The target is Bacillus protein DltD: MDVTFLMDESEMQSNRFVCLITDHHRYDFAIIDTKQFSGNSIVLSLQNNRMILMCEEDIEDSEYWAPKLGVEQEDTKAIQDFLYTALGKYEPAAIVY

The starting design is an 86-residue minibinder: SKYLFTVTKNGEVLFTVIYDVDTGSLTASPDEEEESEEELEELIPFIVFQIKEFLKQYPFLIMTNPNVTLIVILNGEMYPVDVREL

Predicted structure:
């Protein structure tokens, strides 16, 4: 169930495939944005077939996402930085006065 | 058909790689403006190798999905690699 990537054809979804290459490992993720999850994105690891729901606030809690996505401890900071860019997306207009 | 991989650092293009699907060739072209070629001498072969390994594992992904990105992170430096069809 949680390793299944199945789309509901009644909704358009934005999918991004990102191959992250660090000094140590390669991480293949799919990031899926959908209105059904109220500001959350689905982050899927193609290597271990696990997916999690993440919002920007979850990024600080690496104990939540790193084990589930198979991220090694030495790469946690690099992946965290990527997740801020990926899940925060585009913030210049979101900065209020 | 051909695909262009654009390698950037801090928003500036460092070099490009052209992938020719029909021949399987990968051809790197450094940005002509770049003055420091020492960094590129090591970086180009490494990123070309990573593109090659990516295409070997996912031979059709870039042809079926418009939103594919590679991100190479070396020594704390981030090198996004965007791909587009030519």

The site centres on a target strand running from N15 to I21. The binder's fourth strand pairs with it through backbone hydrogen bonds. Binder residues V68, L70 and V72 rest against target F17, C19 and I21, while on the other face binder I71 meets target V18, L20 and F82. The binder's first helix and the following loop reach target R26 and D28.

Every structure and binding outcome here comes from computational prediction, with nothing measured. Each mutant is built from and compared with the current lead, initially the starting design. Residues belong to the binder unless marked as the target's.

## Mutant 1

Does Q50M+Q57W do anything to binding?

Result: Yes, it greatly weakens predicted binding. In the lead's first helix, Q50 lies against target I21 and Q57 hydrogen-bonds to target R26. The mutant cannot be placed reliably on the target. A bulky tryptophan may suit that charged patch poorly, but either substitution could be responsible.

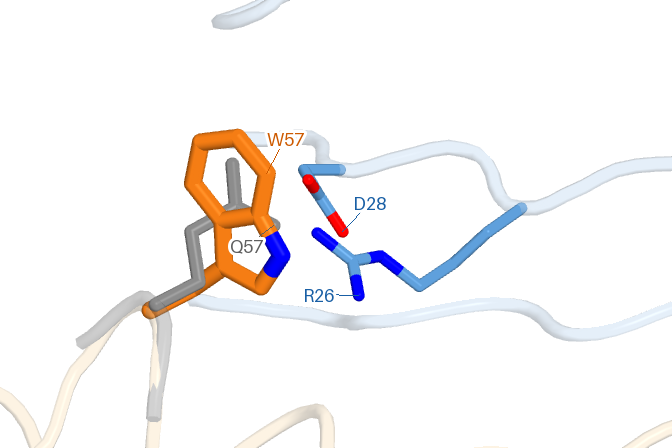
Q57W laid onto the earlier design's pose near target R26 and D28, with the old side chain gray, the new one orange and target residues blue. Only one of the repeated predictions is pictured each time, with dashes for its possible hydrogen bonds; the text goes by what most predictions agree on, which may be fewer bonds.

## Mutant 2

Is complex formation favoured or disfavoured by L74R?

Result: Favoured, in the prediction. This fourth-strand position only grazes target D23, whether leucine or arginine. A positive charge near the aspartate may help, although no salt bridge appears. L74R is carried forward into the current lead.

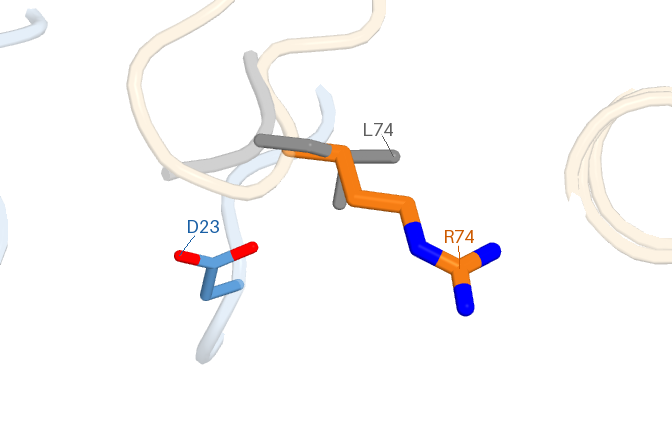
L74R beside target D23.

## Mutant 3

How does L26Q+I71V alter the interaction with the target?

Result: The modelled interaction is diminished. Binder position 26, in the third strand, makes no lasting target contact either way. Shortening I71 removes its packing against target V18, L20 and F82 and its backbone bond to target I21, and N67, V72 and I73 also lose contacts. Valine may be too small to seat the strand, though L26Q could also disturb the fold.

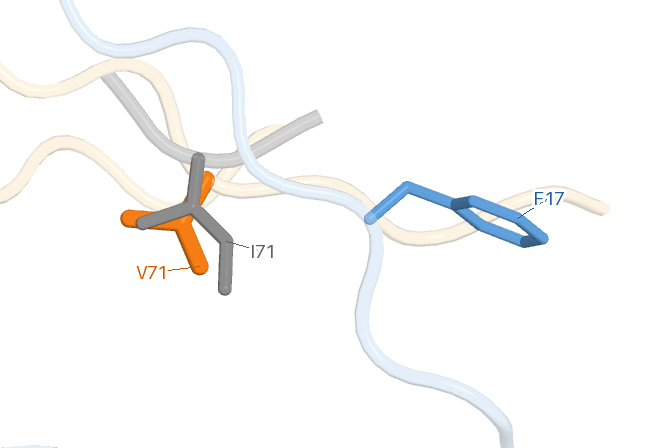
I71V with target F17, the old binder laid onto the new pose.

## Mutant 4

Does T64Q make this a weaker binder?

Result: Yes, it is predicted to be much weaker. T64 sits in a loop with no persistent target contact, yet the mutant yields no dependable binding arrangement. The contacts do not explain this.

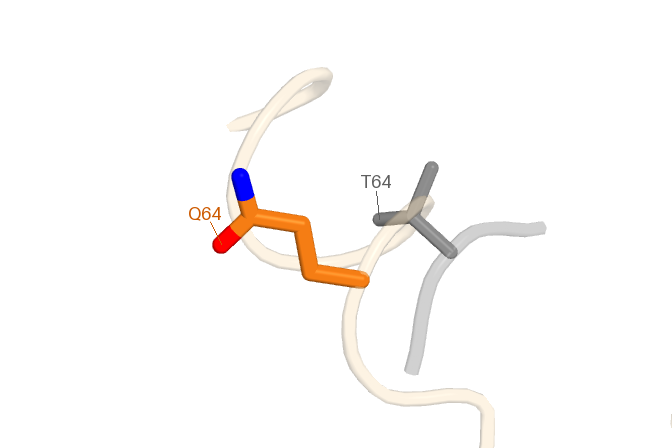
T64Q, with no target residue close enough to draw.

## Mutant 5

Does N65L+I71V affect binding at all?

Result: Yes, computed binding falls sharply. In the lead, loop residue N65 leans on target F17, and I71 covers target V18, L20 and F82. The mutant's placement is uncertain. Both mutants containing I71V have fared poorly, which casts suspicion on valine without isolating it.

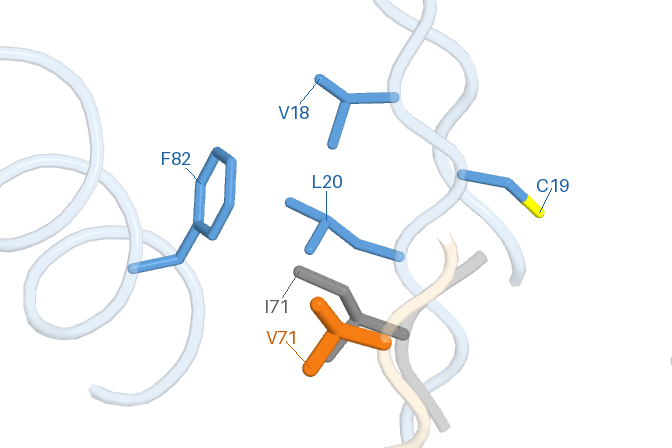
I71V with target V18, C19, L20 and F82.

## Mutant 6

Does T69S+I71F favour or disfavour the complex?

Result: The complex is predicted to be disfavoured. Both fourth-strand positions keep their backbone bonds, and F71 touches target V18, L20 and F82 as isoleucine does, so the contacts give no clear reason. Threonine and isoleucine are beta-branched and favour strands, so replacing both may loosen this one.

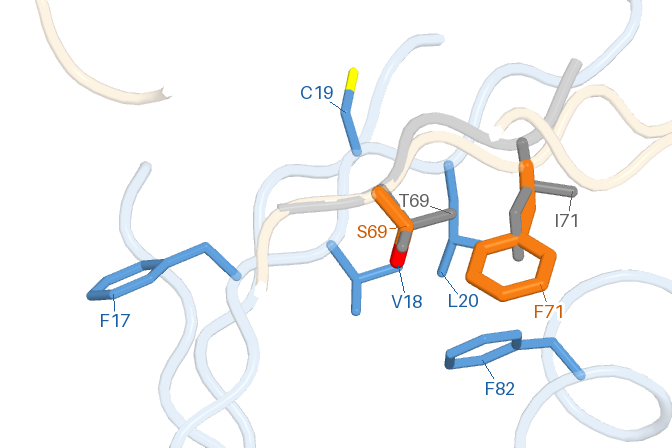
T69S+I71F with target F17, V18, C19, L20 and F82.

## Mutant 7

What does L61Y+I71W do to the interaction?

Result: The predicted interaction is greatly diminished. Loop residue L61 ordinarily meets target F17, and I71 fits against target V18, L20 and F82. With large aromatics at both, no convincing complex emerges, perhaps because one or both crowd the interface.

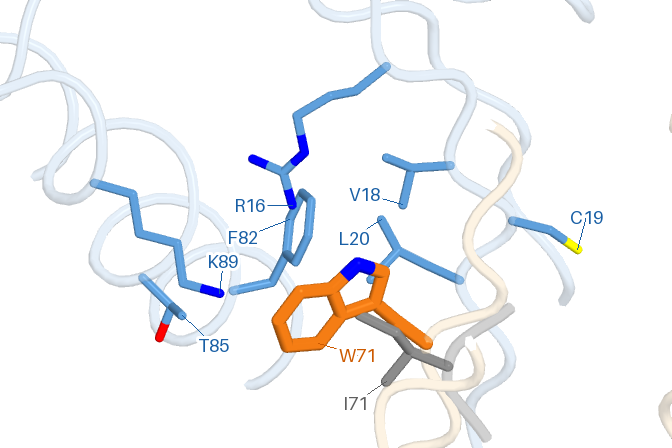
I71W with target V18, L20, F82 and their neighbours.

## Mutant 8

Would you expect Q50R+Q57G to weaken the binder?

Result: Yes, it is weaker in the model. R50 retains the contact with target I21, but G57 loses the hydrogen bond to target R26. New contacts by E53, I73 and M78 accompany losses at L61, N67 and V72. Glycine may also destabilise the helix, though its effect is not isolated.

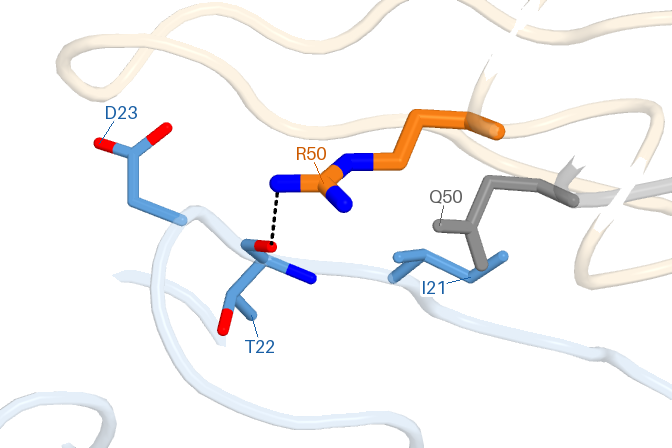
Q50R with target I21, T22 and D23.

## Mutant 9

Does L61P make any difference to binding?

Result: Yes, it severely weakens predicted binding. Proline gives up leucine's contact with target F17. Y58, N67 and I73 lose contacts too, although M78 gains one with target D81. Such scattered losses suggest that proline's constrained backbone reshapes the loop and shifts the binder.

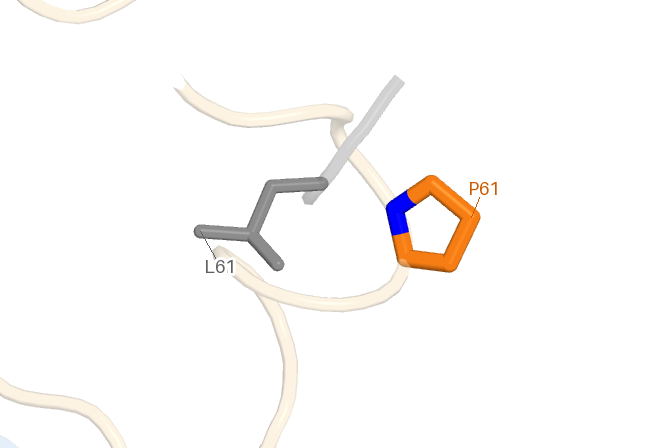
L61P, with the old binder laid onto the new pose and no target residue near enough to draw.

## Mutant 10

Is complex formation helped or hindered by T69E+P80I?

Result: Helped, according to the prediction. E69 keeps the backbone bonds to target F17 and C19, adding a salt bridge to target R16 and packing against target V18. Position 80, in the fifth strand, has no lasting target contact before or after. The charge pair is a plausible cause, but P80I could help the fold. Both substitutions join L74R in the current lead.

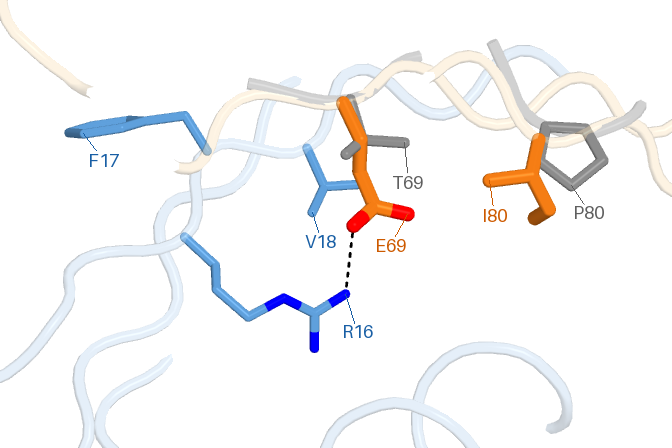
T69E+P80I with target R16, F17 and V18.

## Mutant 11

How does T64Q alter the interaction on this lead?

Result: The computed interaction is essentially unaltered. Neither side chain engages the target from this loop, and the lead stays as it is. The contrast with mutant 4 suggests that a substitution's predicted effect can depend on the rest of the sequence.

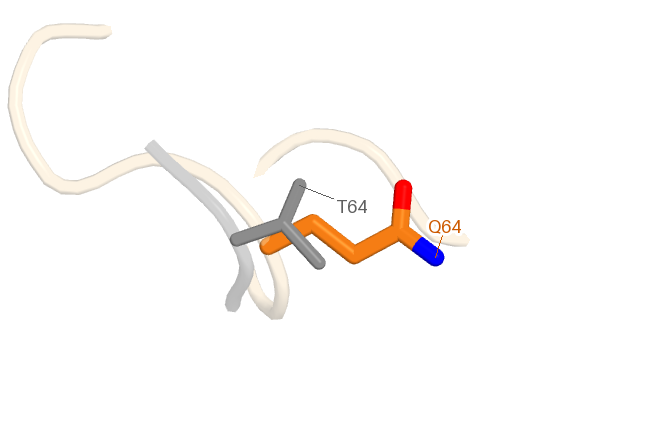
T64Q, with no target residue within drawing range.

## Mutant 12

Might I73A make this a weaker binder?

Result: Yes, it is predicted to be weaker. A73 preserves the strand's backbone bonds to target I21 and D23, while E69 loses touch with target V18. Alanine is smaller and a poorer strand former, so it may support the pairing less well.

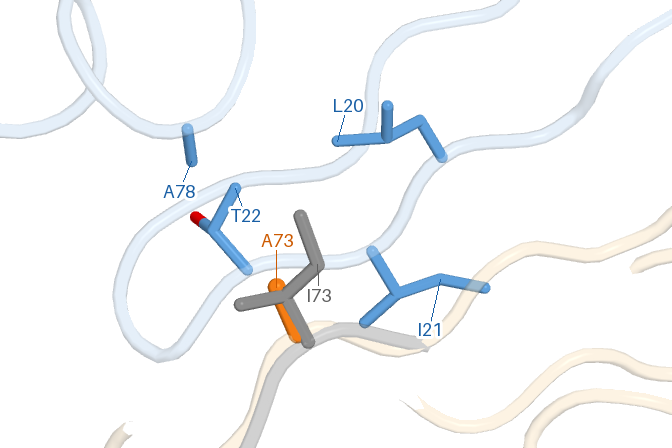
I73A with target L20, I21, T22 and A78.

## Mutant 13

Does P59G+L70M do anything to binding?

Result: Yes, modelled binding is far weaker. L70 spans target C19 and I21, whereas methionine reaches only the cysteine. Loop position 59 makes no regular target contact, but exchanging proline for glycine adds flexibility. Poorer packing, a looser loop or both could be responsible.

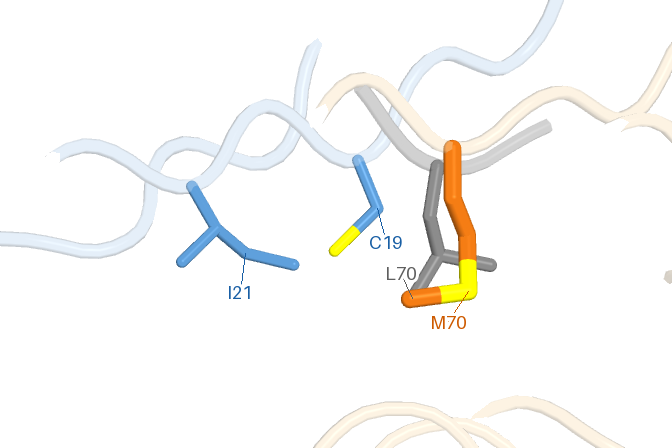
L70M with target C19 and I21.

## Mutant 14

Is the complex favoured or disfavoured by Q50F+Y58F?

Result: Strongly disfavoured, in the model. F50 touches target C19 as well as I21. However, Y58 hydrogen-bonds to target D28 and nestles against it and target L46, while F58 merely brushes target R26 and D28. E69 and L70 also lose packing, though I73 gains some. The missing hydroxyl is a reasonable suspect, but it is not tested alone.

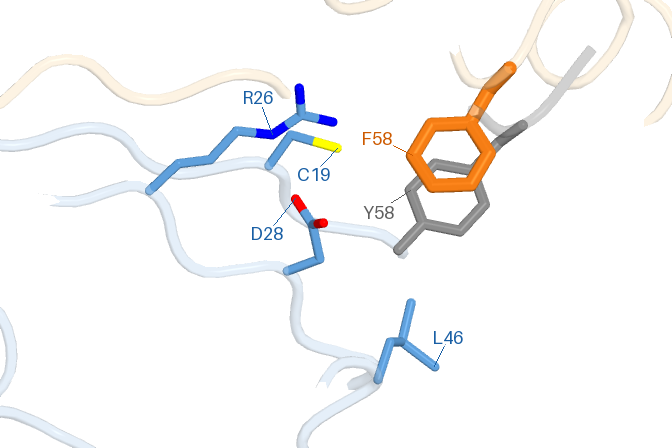
Y58F with target C19, R26, D28 and L46.

## Mutant 15

How does E53D+L61I change the interaction?

Result: The predicted interaction stays about the same. In the helix, E53 hardly reaches target R26, whereas D53 forms a salt bridge with it. I61 maintains leucine's contact with target F17. A new salt bridge evidently does not guarantee a gain, and neither substitution is kept.

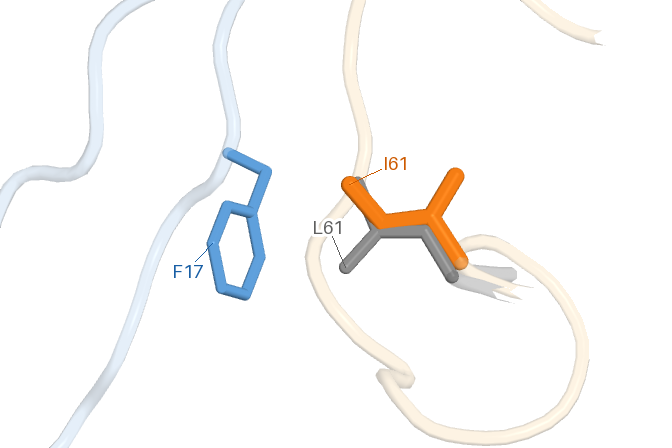
L61I beside target F17.

## Mutant 16

Can you tell whether V68F weakens the binder?

Result: It does, by a large predicted margin. Phenylalanine keeps valine's contact with target F17 and extends to target C19. Meanwhile N67 loses its backbone bond to target F17, and E69 its contact with target V18. The ring may wedge the paired strands apart.

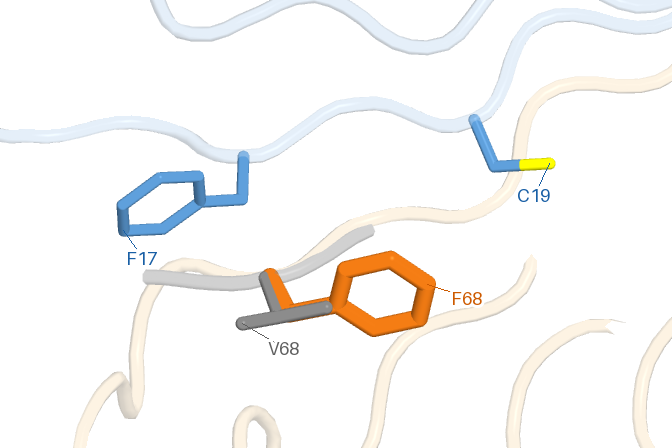
V68F with target F17 and C19.

## Mutant 17

Does N67F+V72W have any effect on binding?

Result: Yes, predicted binding drops steeply. F67 still contacts target R16 and F17, and W72 still meets target I21. But I73 and N75 lose their hydrogen bonds to target D23, and E69 slips off target V18. The added bulk may lift the end of the strand.

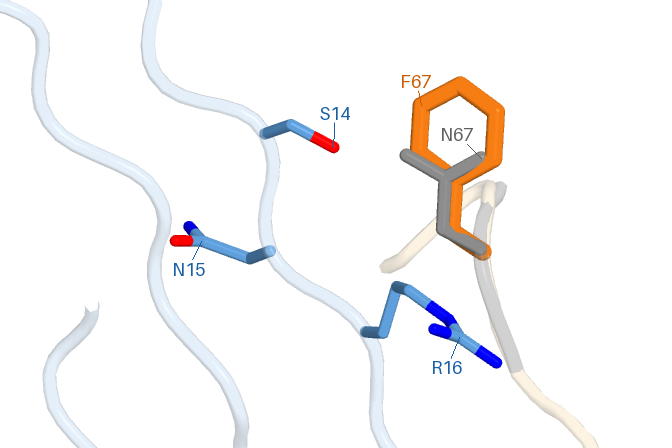
N67F with target S14, N15 and R16.

## Mutant 18

Does Q57D+T64Q favour or disfavour complex formation?

Result: It is predicted to favour it. D57 turns the hydrogen bond with target R26 into a salt bridge. This apparently outweighs both the nearby negative charge of target D28 and the loss of E69's contact with target V18. Q64 stays off the target, and since T64Q alone is neutral on this lead, Q57D probably supplies the gain. Both are carried forward.

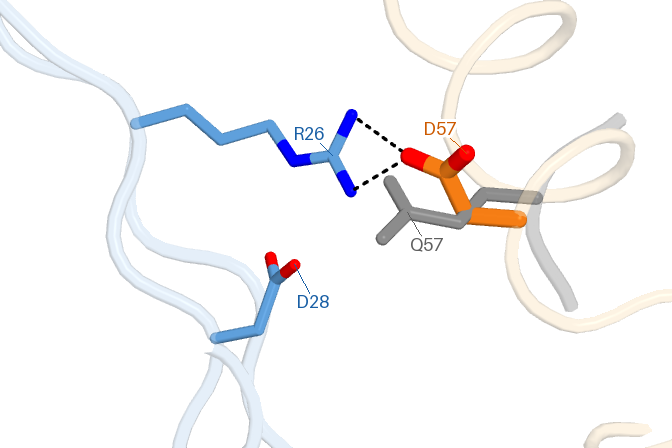
Q57D with target R26 and D28.

## What this target wants

The best design, L74R+T69E+P80I+Q57D+T64Q, has a confidently modelled interface and is predicted to bind far better than the start: SKYLFTVTKNGEVLFTVIYDVDTGSLTASPDEEEESEEELEELIPFIVFQIKEFLKDYPFLIMQNPNVELIVIRNGEMYIVDVREL

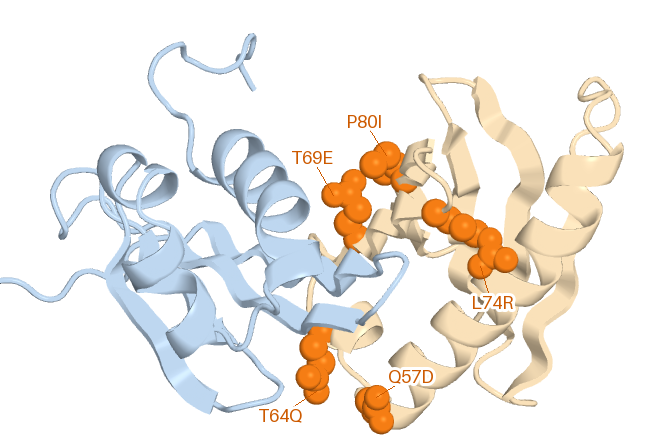
The final complex, with the target pale blue, the binder pale orange and side chains that differ from the start as orange spheres.

The predictions favour a binder whose residues 67 to 73 pair backbone to backbone with the target strand. They favour moderately sized aliphatic side chains along it: V68, L70 and V72 on one face, I71 and I73 on the other. Every mutant that alters I71 fares worse, though always with a second substitution. Leucine, or apparently isoleucine, suits position 61 against target F17.

Around this core, the favoured design offers complementary polar groups: E69 for target R16, D57 for target R26, the Y58 hydroxyl for target D28, and R74 near target D23. The predictions argue against large aromatics along the paired strand, alanine at 73 and proline at 61, and more tentatively against glycine at 57 or 59.